# A nanobody interface with an archaeal N-acetyltransferase

Target, an N-acetyltransferase from a Candidatus Bathyarchaeota archaeon: MCRMITPLAGEVVIKYAEPENLPSIIEINRSELPENYPPSFFMDLLERFPNYFLVAVLAQTGEVVGYVMCRIEVGFPSEGGFSVVRKGHIVSLAVKKQFHGRGVGAILMKSVLDEMIRNSIDESFLEVRISNENAIRLYRKLGYEVVREIPHYYLDGTSGLLMVKKLR

Starting nanobody, numbered sequentially along its chain: QVQLQESGGGLVQAGGSLRLSCAASGSDFAMNVMGWYRQAPGKQRELVAHSDSYGETKYADSVKGRFTISRDNAKNTVYLQMNSLKPEDTAVYYCNAYDLDEDNLAVEYWGQGTQVTVSS

In silico complex, binder last:
């Protein structure tokens, strides 16, 4: 691990996820988000993109309180054109409810975006429920902008927003 | 080692249709981007259409409304439905794909090409 960030007076640290973290990560995903993935999907992302799968842990106990997991893709630039660029897709971000409002999500995102910048990733993107005002506000503060609405993107019929941050 | 195999080219009269296919072998995962370029004699190779694995598409202006790109990610295959063909569509059509290597760097693949000839 190249960096640890302690955003809450030394209480929470950011680390690369390891396989032993997966049961805790999956439980957080299931308890905090309606978008749930099979365990094999988490393992695939950890194996393929280990530098882009981070956990927030309590320094004193090692308890996992949040995660962010991403993949790197080749895709189209948000500004258009026919070239391809390398993109960092924020696949999932979750923080245990009792740790909401303490900046854990922001530090997880800042940490993984720093990793993308260090590896010359051209842009980052994500999908977010149009109704999730708190997440949208967070992403805007991190420099993401809405580029389009995705009608009925989620299984419950809720529309999503595609948000993009240029990194280069 | 990823390989791209085109099929479906041939001779067709103006106004007709053809459907090109391109399958990627040698990868267990869908290519991030797949698509088609074409090259007519004496001209530069030009993009015809691209599709990412989410279904977003890009088309050259000269083919919009006449050509449709589609994908089957499970078969790692891309298709080009070409309708209302014109003699100026005559070219060698090349399958093209992009993905990441093990170091997460972009890698580009090309097929051998398939001839499409549109007679007047």
């Amino acid at each position: 691990m190249c960096r640890m960030i302690t955003p809450l007076a030394g209480e929470v640290v950011i680390k690369y996820a390891e396989p032993e973290n997966l049961p805790s990560i999956i439980e957080i995903n299931r308890s905090e988000l309606p978008e749930n993935y099979p365990p094999s999907f988490f393992m695939d992302l950890l194996e393929r993109f280990p530098n882009y799968f981070l956990v927030a842990v309590l320094a004193q106990t090692g308890e996992v309180v949040g995660y962010v997991m991403c993949r790197i893709e080749v895709g189209f630039p948000s500004e258009g054109g026919f070239s391809v660029v390398r993109k960092g897709h924020i696949v999932s971000l979750a923080v245990k409810k009792q740790f909401h409002g303490r900046g854990v999500g922001a530090i997880l995102m800042k940490s993984v975006l720093d990793e993308m910048i260090r590896n010359s990733i051209d842009e980052s993107f994500l999908e977010v429920r149009i109704s999730n005002e708190n997440a949208i506000r967070l992403y805007r503060k991190l420099g993401y902008e809405v580029v389009r609405e995705i009608p009925h993107y989620y299984l419950d019929g809720t529309s999503g927003l595609l948000m993009v941050k240029k990194l280069r | 080692q990823v390989q791209l195999q085109e099929s479906g080219g041939g001779l067709v009269q103006a106004g007709g249709s053809l459907r090109l296919s391109c399958a990627a072998s040698g990868s267990d995962f869908a290519m991030n981007v797949m698509g088609w370029y074409r090259q007519a004699p004496g001209k530069q190779r030009e993009l015809v259409a691209h599709s990412d694995s989410y279904g977003e598409t890009k088309y050259a202006d000269s083919v919009k409304g006449r050509f449709t790109i589609s994908r089957d990610n499970a078969k790692n295959t891309v298709y080009l439905q070409m309708n209302s063909l014109k003699p100026e569509d005559t070219a060698v059509y090349y399958c093209n794909a992009y993905d990441l290597d093990e170091d997460n760097l972009a890698v580009e693949y090309w097929g051998q090409g398939t001839q499409v000839t549109v007679s007047s």

Every structure and binding outcome here was computed rather than measured.

## The binder's loops and the target's strands

In round 1, with Tyr54Phe, Tyr59Leu and Leu100Phe, the binder was predicted to bind far less avidly. Its Tyr54 had hydrogen-bonded to the target's Glu73 and His89, which phenylalanine's ring cannot do. The binder's Leu100 had rested against the target's Ile72 and Val74, while Tyr59 only grazed the target's Phe82. The variant had no reliable pose, and no single change could be blamed.

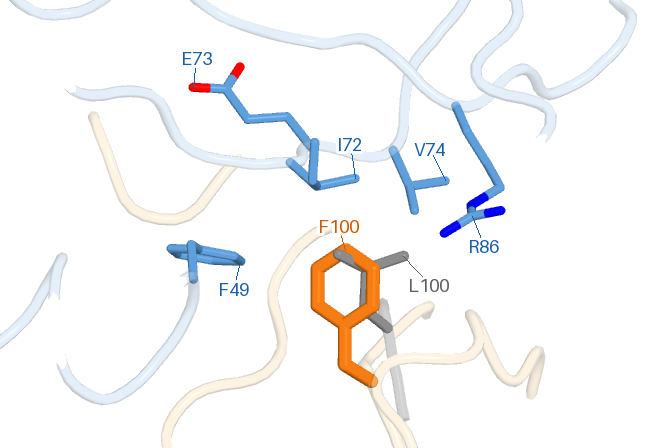
Leu100Phe near the target's Ile72, Val74 and Arg86, with the old side chain gray, the new one orange and target residues blue. Only one of the repeated predictions is pictured each time, with dashes for its possible hydrogen bonds; only those that persist from model to model count as bonds in the text.

In round 2, the Glu56Phe, Tyr98Gly and Asp99Ile variant lost much of its predicted affinity. The binder's Glu56 had formed a salt bridge with the target's Arg148, Tyr98 had covered the target's Val74 and Val84, and Asp99 had made little contact. No convincing complex emerged, perhaps because both the charge pairing and the aromatic cover were gone.

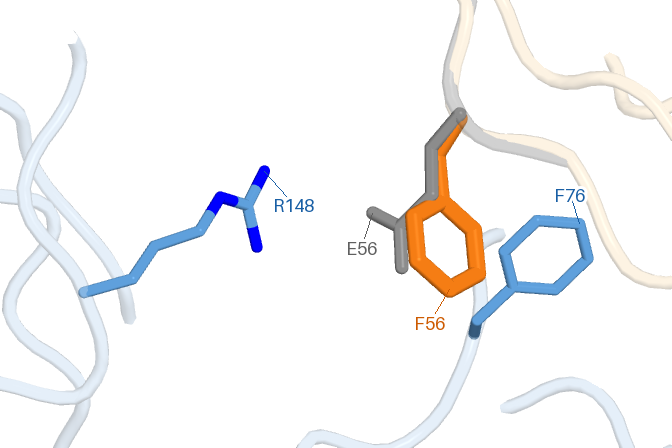
Glu56Phe, laid onto the earlier design's pose, near the target's Phe76 and Arg148.

In round 3, where Val33Asn, Tyr59Lys and Leu100Tyr were made, computed affinity fell sharply. The binder's Val33 had sat against the target's Phe76 and Val84, a greasy surface ill suited to an amide. Tyrosine also added bulk at position 100, but without a dependable pose the effects could not be separated.

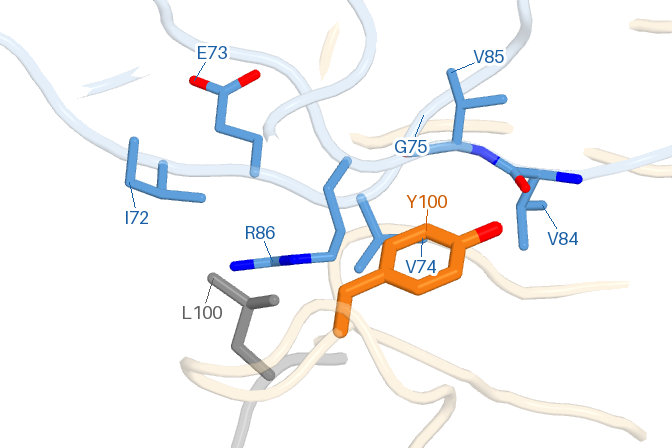
Leu100Tyr, laid onto the earlier design's pose, near the target's Ile72, Val74, Val84 and Arg86.

In round 4, the complex with the Ser51Asp and Leu100Lys variant was modelled as far less tight than the running best. The binder's Ser51 had only brushed the target's Phe76. Lysine put a charge where leucine had met the target's Ile72 and Val74, near Arg86, which plausibly contributed to the lack of a credible pose.

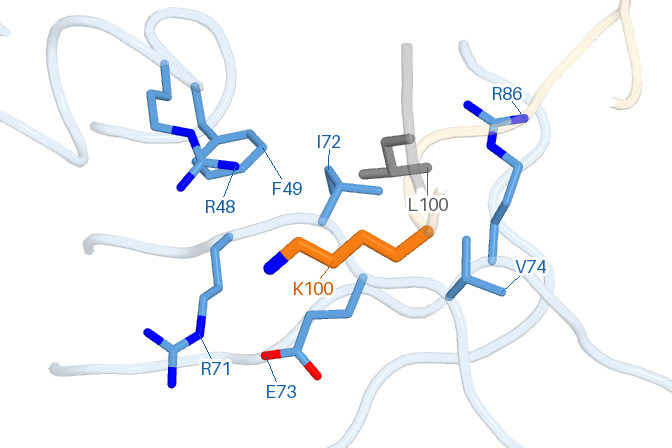
Leu100Lys, laid onto the earlier design's pose, near the target's Ile72, Val74 and Arg86.

In round 5, with Phe29Leu and Asn104Gly, the binder was expected to bind much less avidly. Its Phe29 had scarcely reached the target's Arg48, whereas Asn104 had leaned on the target's Phe49 and hydrogen-bonded through its backbone to Arg86. Glycine may have loosened CDR3, or leucine may have unsettled CDR1. The variant could not be placed with confidence.

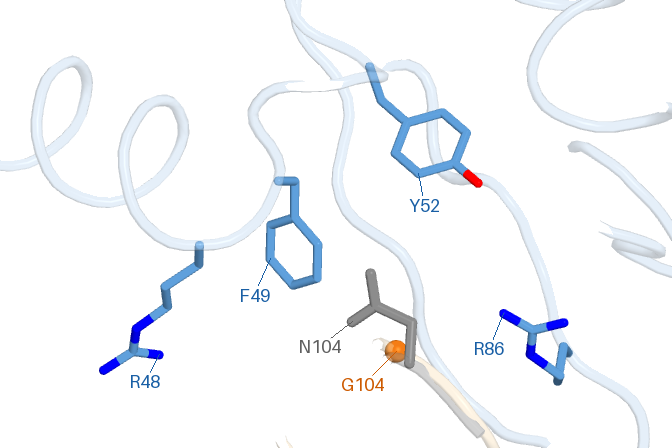
Asn104Gly near the target's Arg48, Phe49 and Arg86.

In round 6, the Val33Thr variant suffered a large loss of predicted affinity. Threonine is nearly valine's shape, with a hydroxyl replacing a methyl, yet this alone left no trustworthy pose. The target's Phe76 and Val84 probably need a fully nonpolar partner here. The starting design remained the running best.

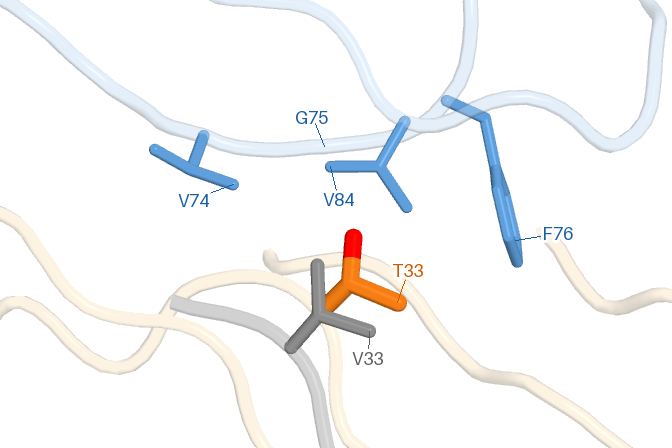
Val33Thr near the target's Val74, Phe76 and Val84.

## Around the target's Glu73, Phe76 and Phe49

In round 7, where Tyr54His was made, predicted affinity climbed, and the variant became the running best. Histidine kept tyrosine's hydrogen bond to the target's Glu73 and its packing on Glu73 and Phe125, but lost the bond to His89. Elsewhere, the binder's Asp28 gained a salt bridge with the target's Arg48, and Met31 settled against the target's Phe49. The smaller ring may have let the binder seat differently.

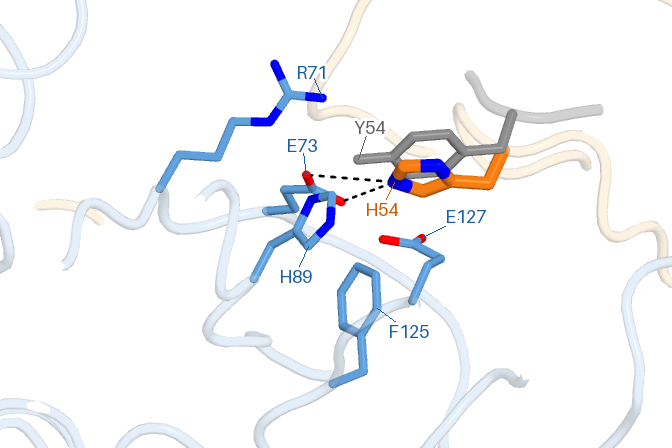
Tyr54His near the target's Glu73, His89 and Phe125.

In round 8, the Ser51Pro and Asn104Thr variant was predicted to bind far less tightly than the running best. The binder's Asn104 had by now also been hydrogen-bonding to the target's Arg48. Branched threonine might not reproduce that fit, and proline might distort the start of CDR2, but no firm pose was available to decide.

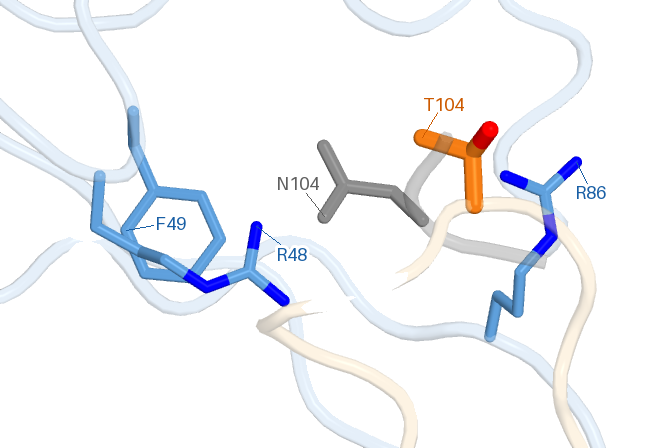
Asn104Thr, laid onto the earlier design's pose, near the target's Arg48, Phe49 and Arg86.

In round 9, with Val33Tyr and Ser51Ala, the binder was computed to bind far less avidly, and its placement became uncertain. Its Val33 had nestled among the target's Val74, Gly75, Phe76 and Val84, while Ser51 lay at the margin. Crowding by tyrosine seemed the likelier cause, though it was not tested alone.

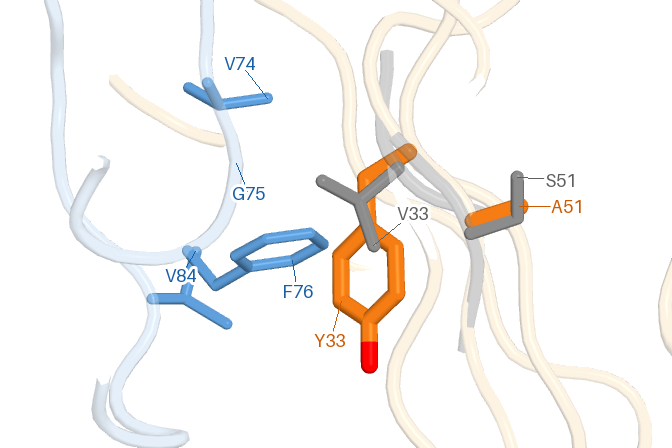
Val33Tyr and Ser51Ala near the target's Val74, Gly75, Phe76 and Val84.

In round 10, the Val33Tyr, Asp52Ile and Asn104Phe variant lost a great deal of predicted affinity. The binder's Asp52 had lain against the target's Phe76, where isoleucine might seem suitable. However, tyrosine again enlarged position 33, and phenylalanine could not replace Asn104's hydrogen-bonding side chain beside the target's Arg48. No pose was convincing.

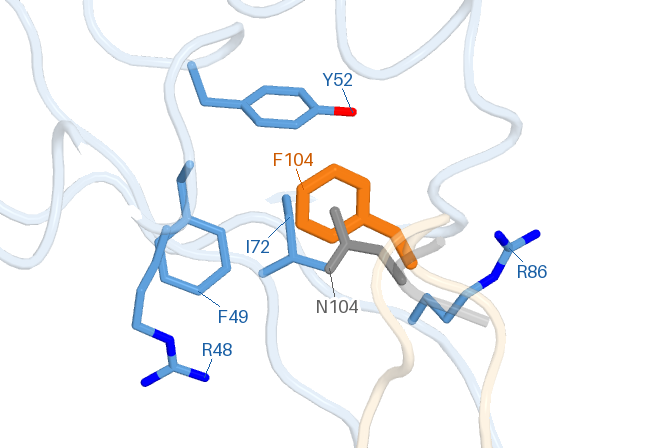
Asn104Phe near the target's Arg48, Phe49 and Arg86.

In round 11, where Asp99Thr and Leu100Ile were made, computed affinity was roughly preserved, and the running best stood. Threonine, like aspartate, only skimmed the target's Val74. Isoleucine kept leucine's contacts with the target's Ile72, Val74 and Arg86 and added Glu73, suggesting that a similar aliphatic group fits. CDR1 traded contacts, losing Asp28's salt bridge while Asn32 hydrogen-bonded to the backbone of the target's Val74.

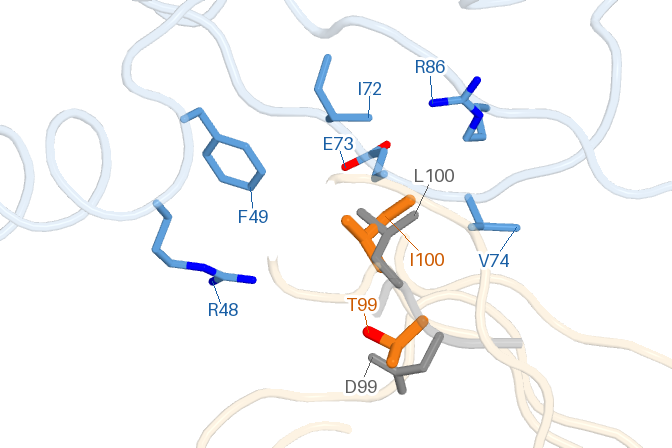
Leu100Ile and Asp99Thr near the target's Ile72, Glu73, Val74 and Arg86.

In round 12, the complex with the Asn32Met, Ser51Thr and His54Tyr variant was predicted to be tighter, making it the running best. The restored tyrosine touched the target's Glu73 and Phe125 as histidine had. Met32 made no lasting target contact, and Thr51 remained peripheral. The binder's Leu100 and Asn104 gained packing on the target's Glu73 and Ile72 respectively, while Met31 and Val33 lost some contacts. These shifts did not clearly explain the gain.

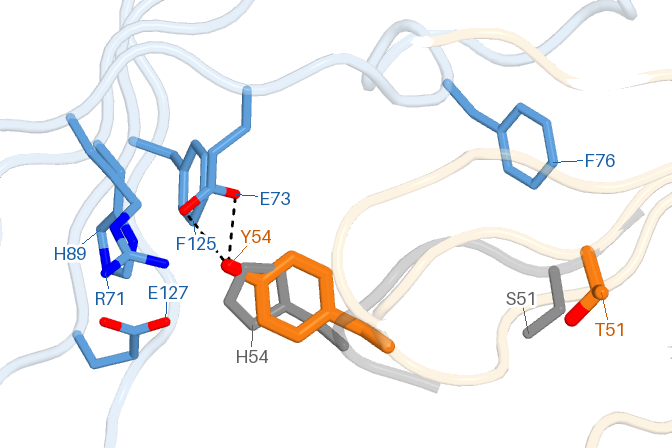
His54Tyr and Ser51Thr near the target's Glu73, Phe76, His89 and Phe125.

## The target's Val74, Val84 and Phe82

In round 13, with Ala106Leu and Glu108Gln, the binder was predicted to bind more avidly, and both changes were carried forward. Its Ala106 had hardly reached the target's Val74 and Arg86, but leucine packed against Val74 and Val84. Position 108 had no steady contact before or after. Fuller hydrophobic cover probably outweighed some packing lost by the binder's Tyr54 and Asn104, although removing a charge may also have mattered.

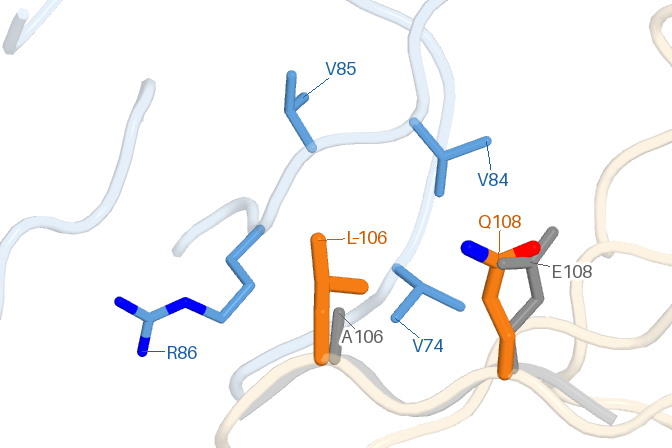
Ala106Leu and Glu108Gln near the target's Val74, Val84 and Arg86.

In round 14, the Tyr59Arg variant kept about the same predicted affinity and was not adopted. Both side chains merely grazed the target's Phe82, so this position appeared to contribute little.

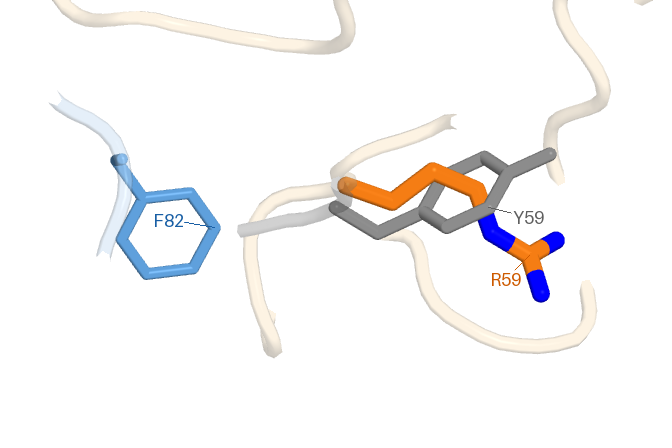
Tyr59Arg near the target's Phe82.

In round 15, where Tyr59Leu and Leu106Asp were made, modelled affinity dropped steeply. The binder's position 59 stayed marginal. Aspartate at 106 touched the target's Arg86 without forming a salt bridge and gave up leucine's packing on Val74 and Val84. Given the tolerance seen at 59, uncovering those valines was the likelier cause.

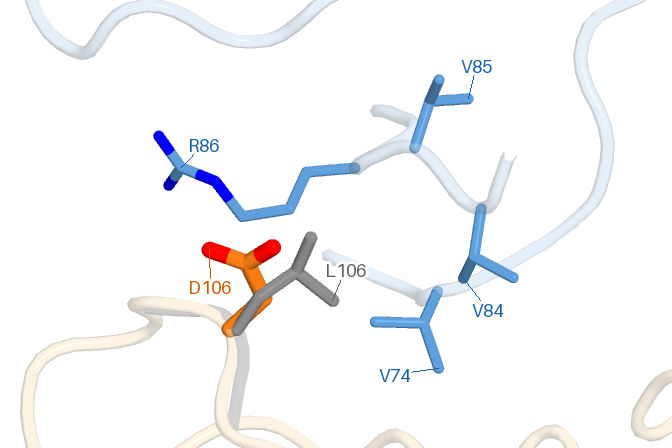
Leu106Asp near the target's Val74, Val84 and Arg86.

In round 16, the Asp28Ile and Met32Glu variant was predicted to bind less tightly than the running best. The binder's Glu32 gained a salt bridge with the target's Arg71, plus packing and a hydrogen bond to the backbone of Val74. However, Ile28 lost aspartate's faint contact with the target's Arg48, Met31 left the target's Glu73, and Tyr54 shifted from Phe125 toward Glu73. The new polar bonds may not have repaid these losses and the cost of stripping water from a charge.

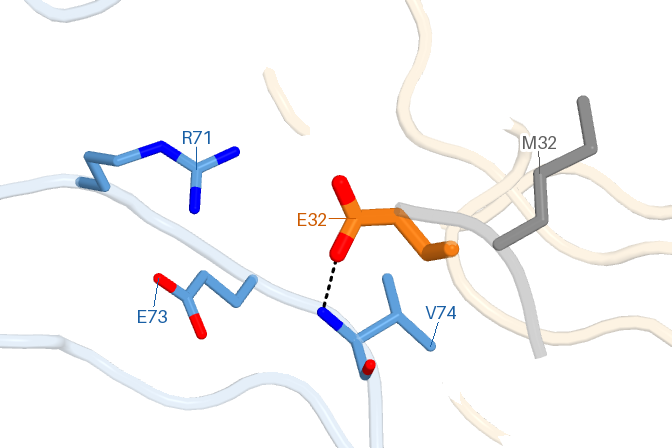
Met32Glu near the target's Arg71, Glu73 and Val74.

In round 17, with His50Ile and Asp52Met, the binder was expected to bind less avidly. Both new side chains packed on the target's Phe76, and methionine also reached Gly75. But His50's hydrogen bond to the backbone of the target's Phe82 disappeared, and the binder's Tyr54 lost its bond to Glu73 and its contact with Phe125. Extra hydrophobic packing apparently could not replace these interactions.

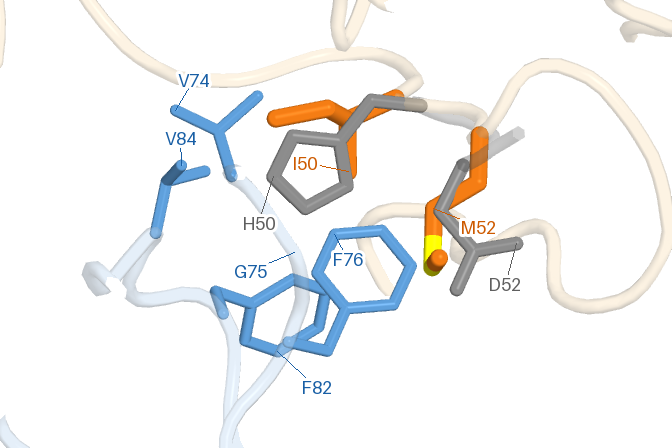
His50Ile and Asp52Met near the target's Gly75, Phe76 and Phe82.

## The interface as a whole

The best design came from round 13 and differed from the start by Asn32Met, Ser51Thr, Ala106Leu and Glu108Gln. It had a confidently modelled interface and was predicted to bind far better than the start.

Final sequence: QVQLQESGGGLVQAGGSLRLSCAASGSDFAMMVMGWYRQAPGKQRELVAHTDSYGETKYADSVKGRFTISRDNAKNTVYLQMNSLKPEDTAVYYCNAYDLDEDNLLVQYWGQGTQVTVSS

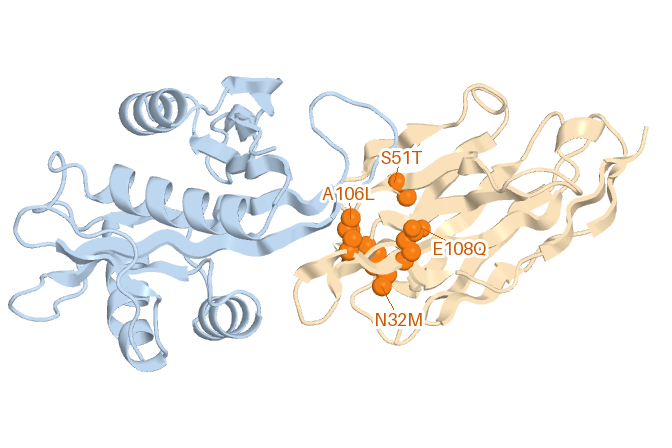
The final complex, with the target pale blue, the binder pale orange and side chains differing from the start as orange spheres.

The predictions favored close, nonpolar cover of the target's Ile72, Val74, Phe76 and Val84. On the binder, that meant valine at 33, leucine or isoleucine at 100, and leucine at 106, alongside the retained Tyr98. They also favored a hydrogen-bonding ring at 54, tyrosine or histidine, facing the target's Glu73 and Phe125.

Around the target's Phe76 and Phe82, the favored design kept the binder's Leu47, His50, Asp52, Glu56 and Lys58, with His50 and Lys58 hydrogen-bonding to the target's backbone. It also kept Asn104 against the target's Phe49 and Arg86. None of these was tested alone.

The predictions disfavored polar or bulky residues at binder position 33, aromatic or charged ones at 100, aspartate at 106 and replacement of Asn104, although only Val33Thr was isolated. Neither a new salt bridge nor more hydrophobic surface ensured a predicted gain when existing contacts were lost.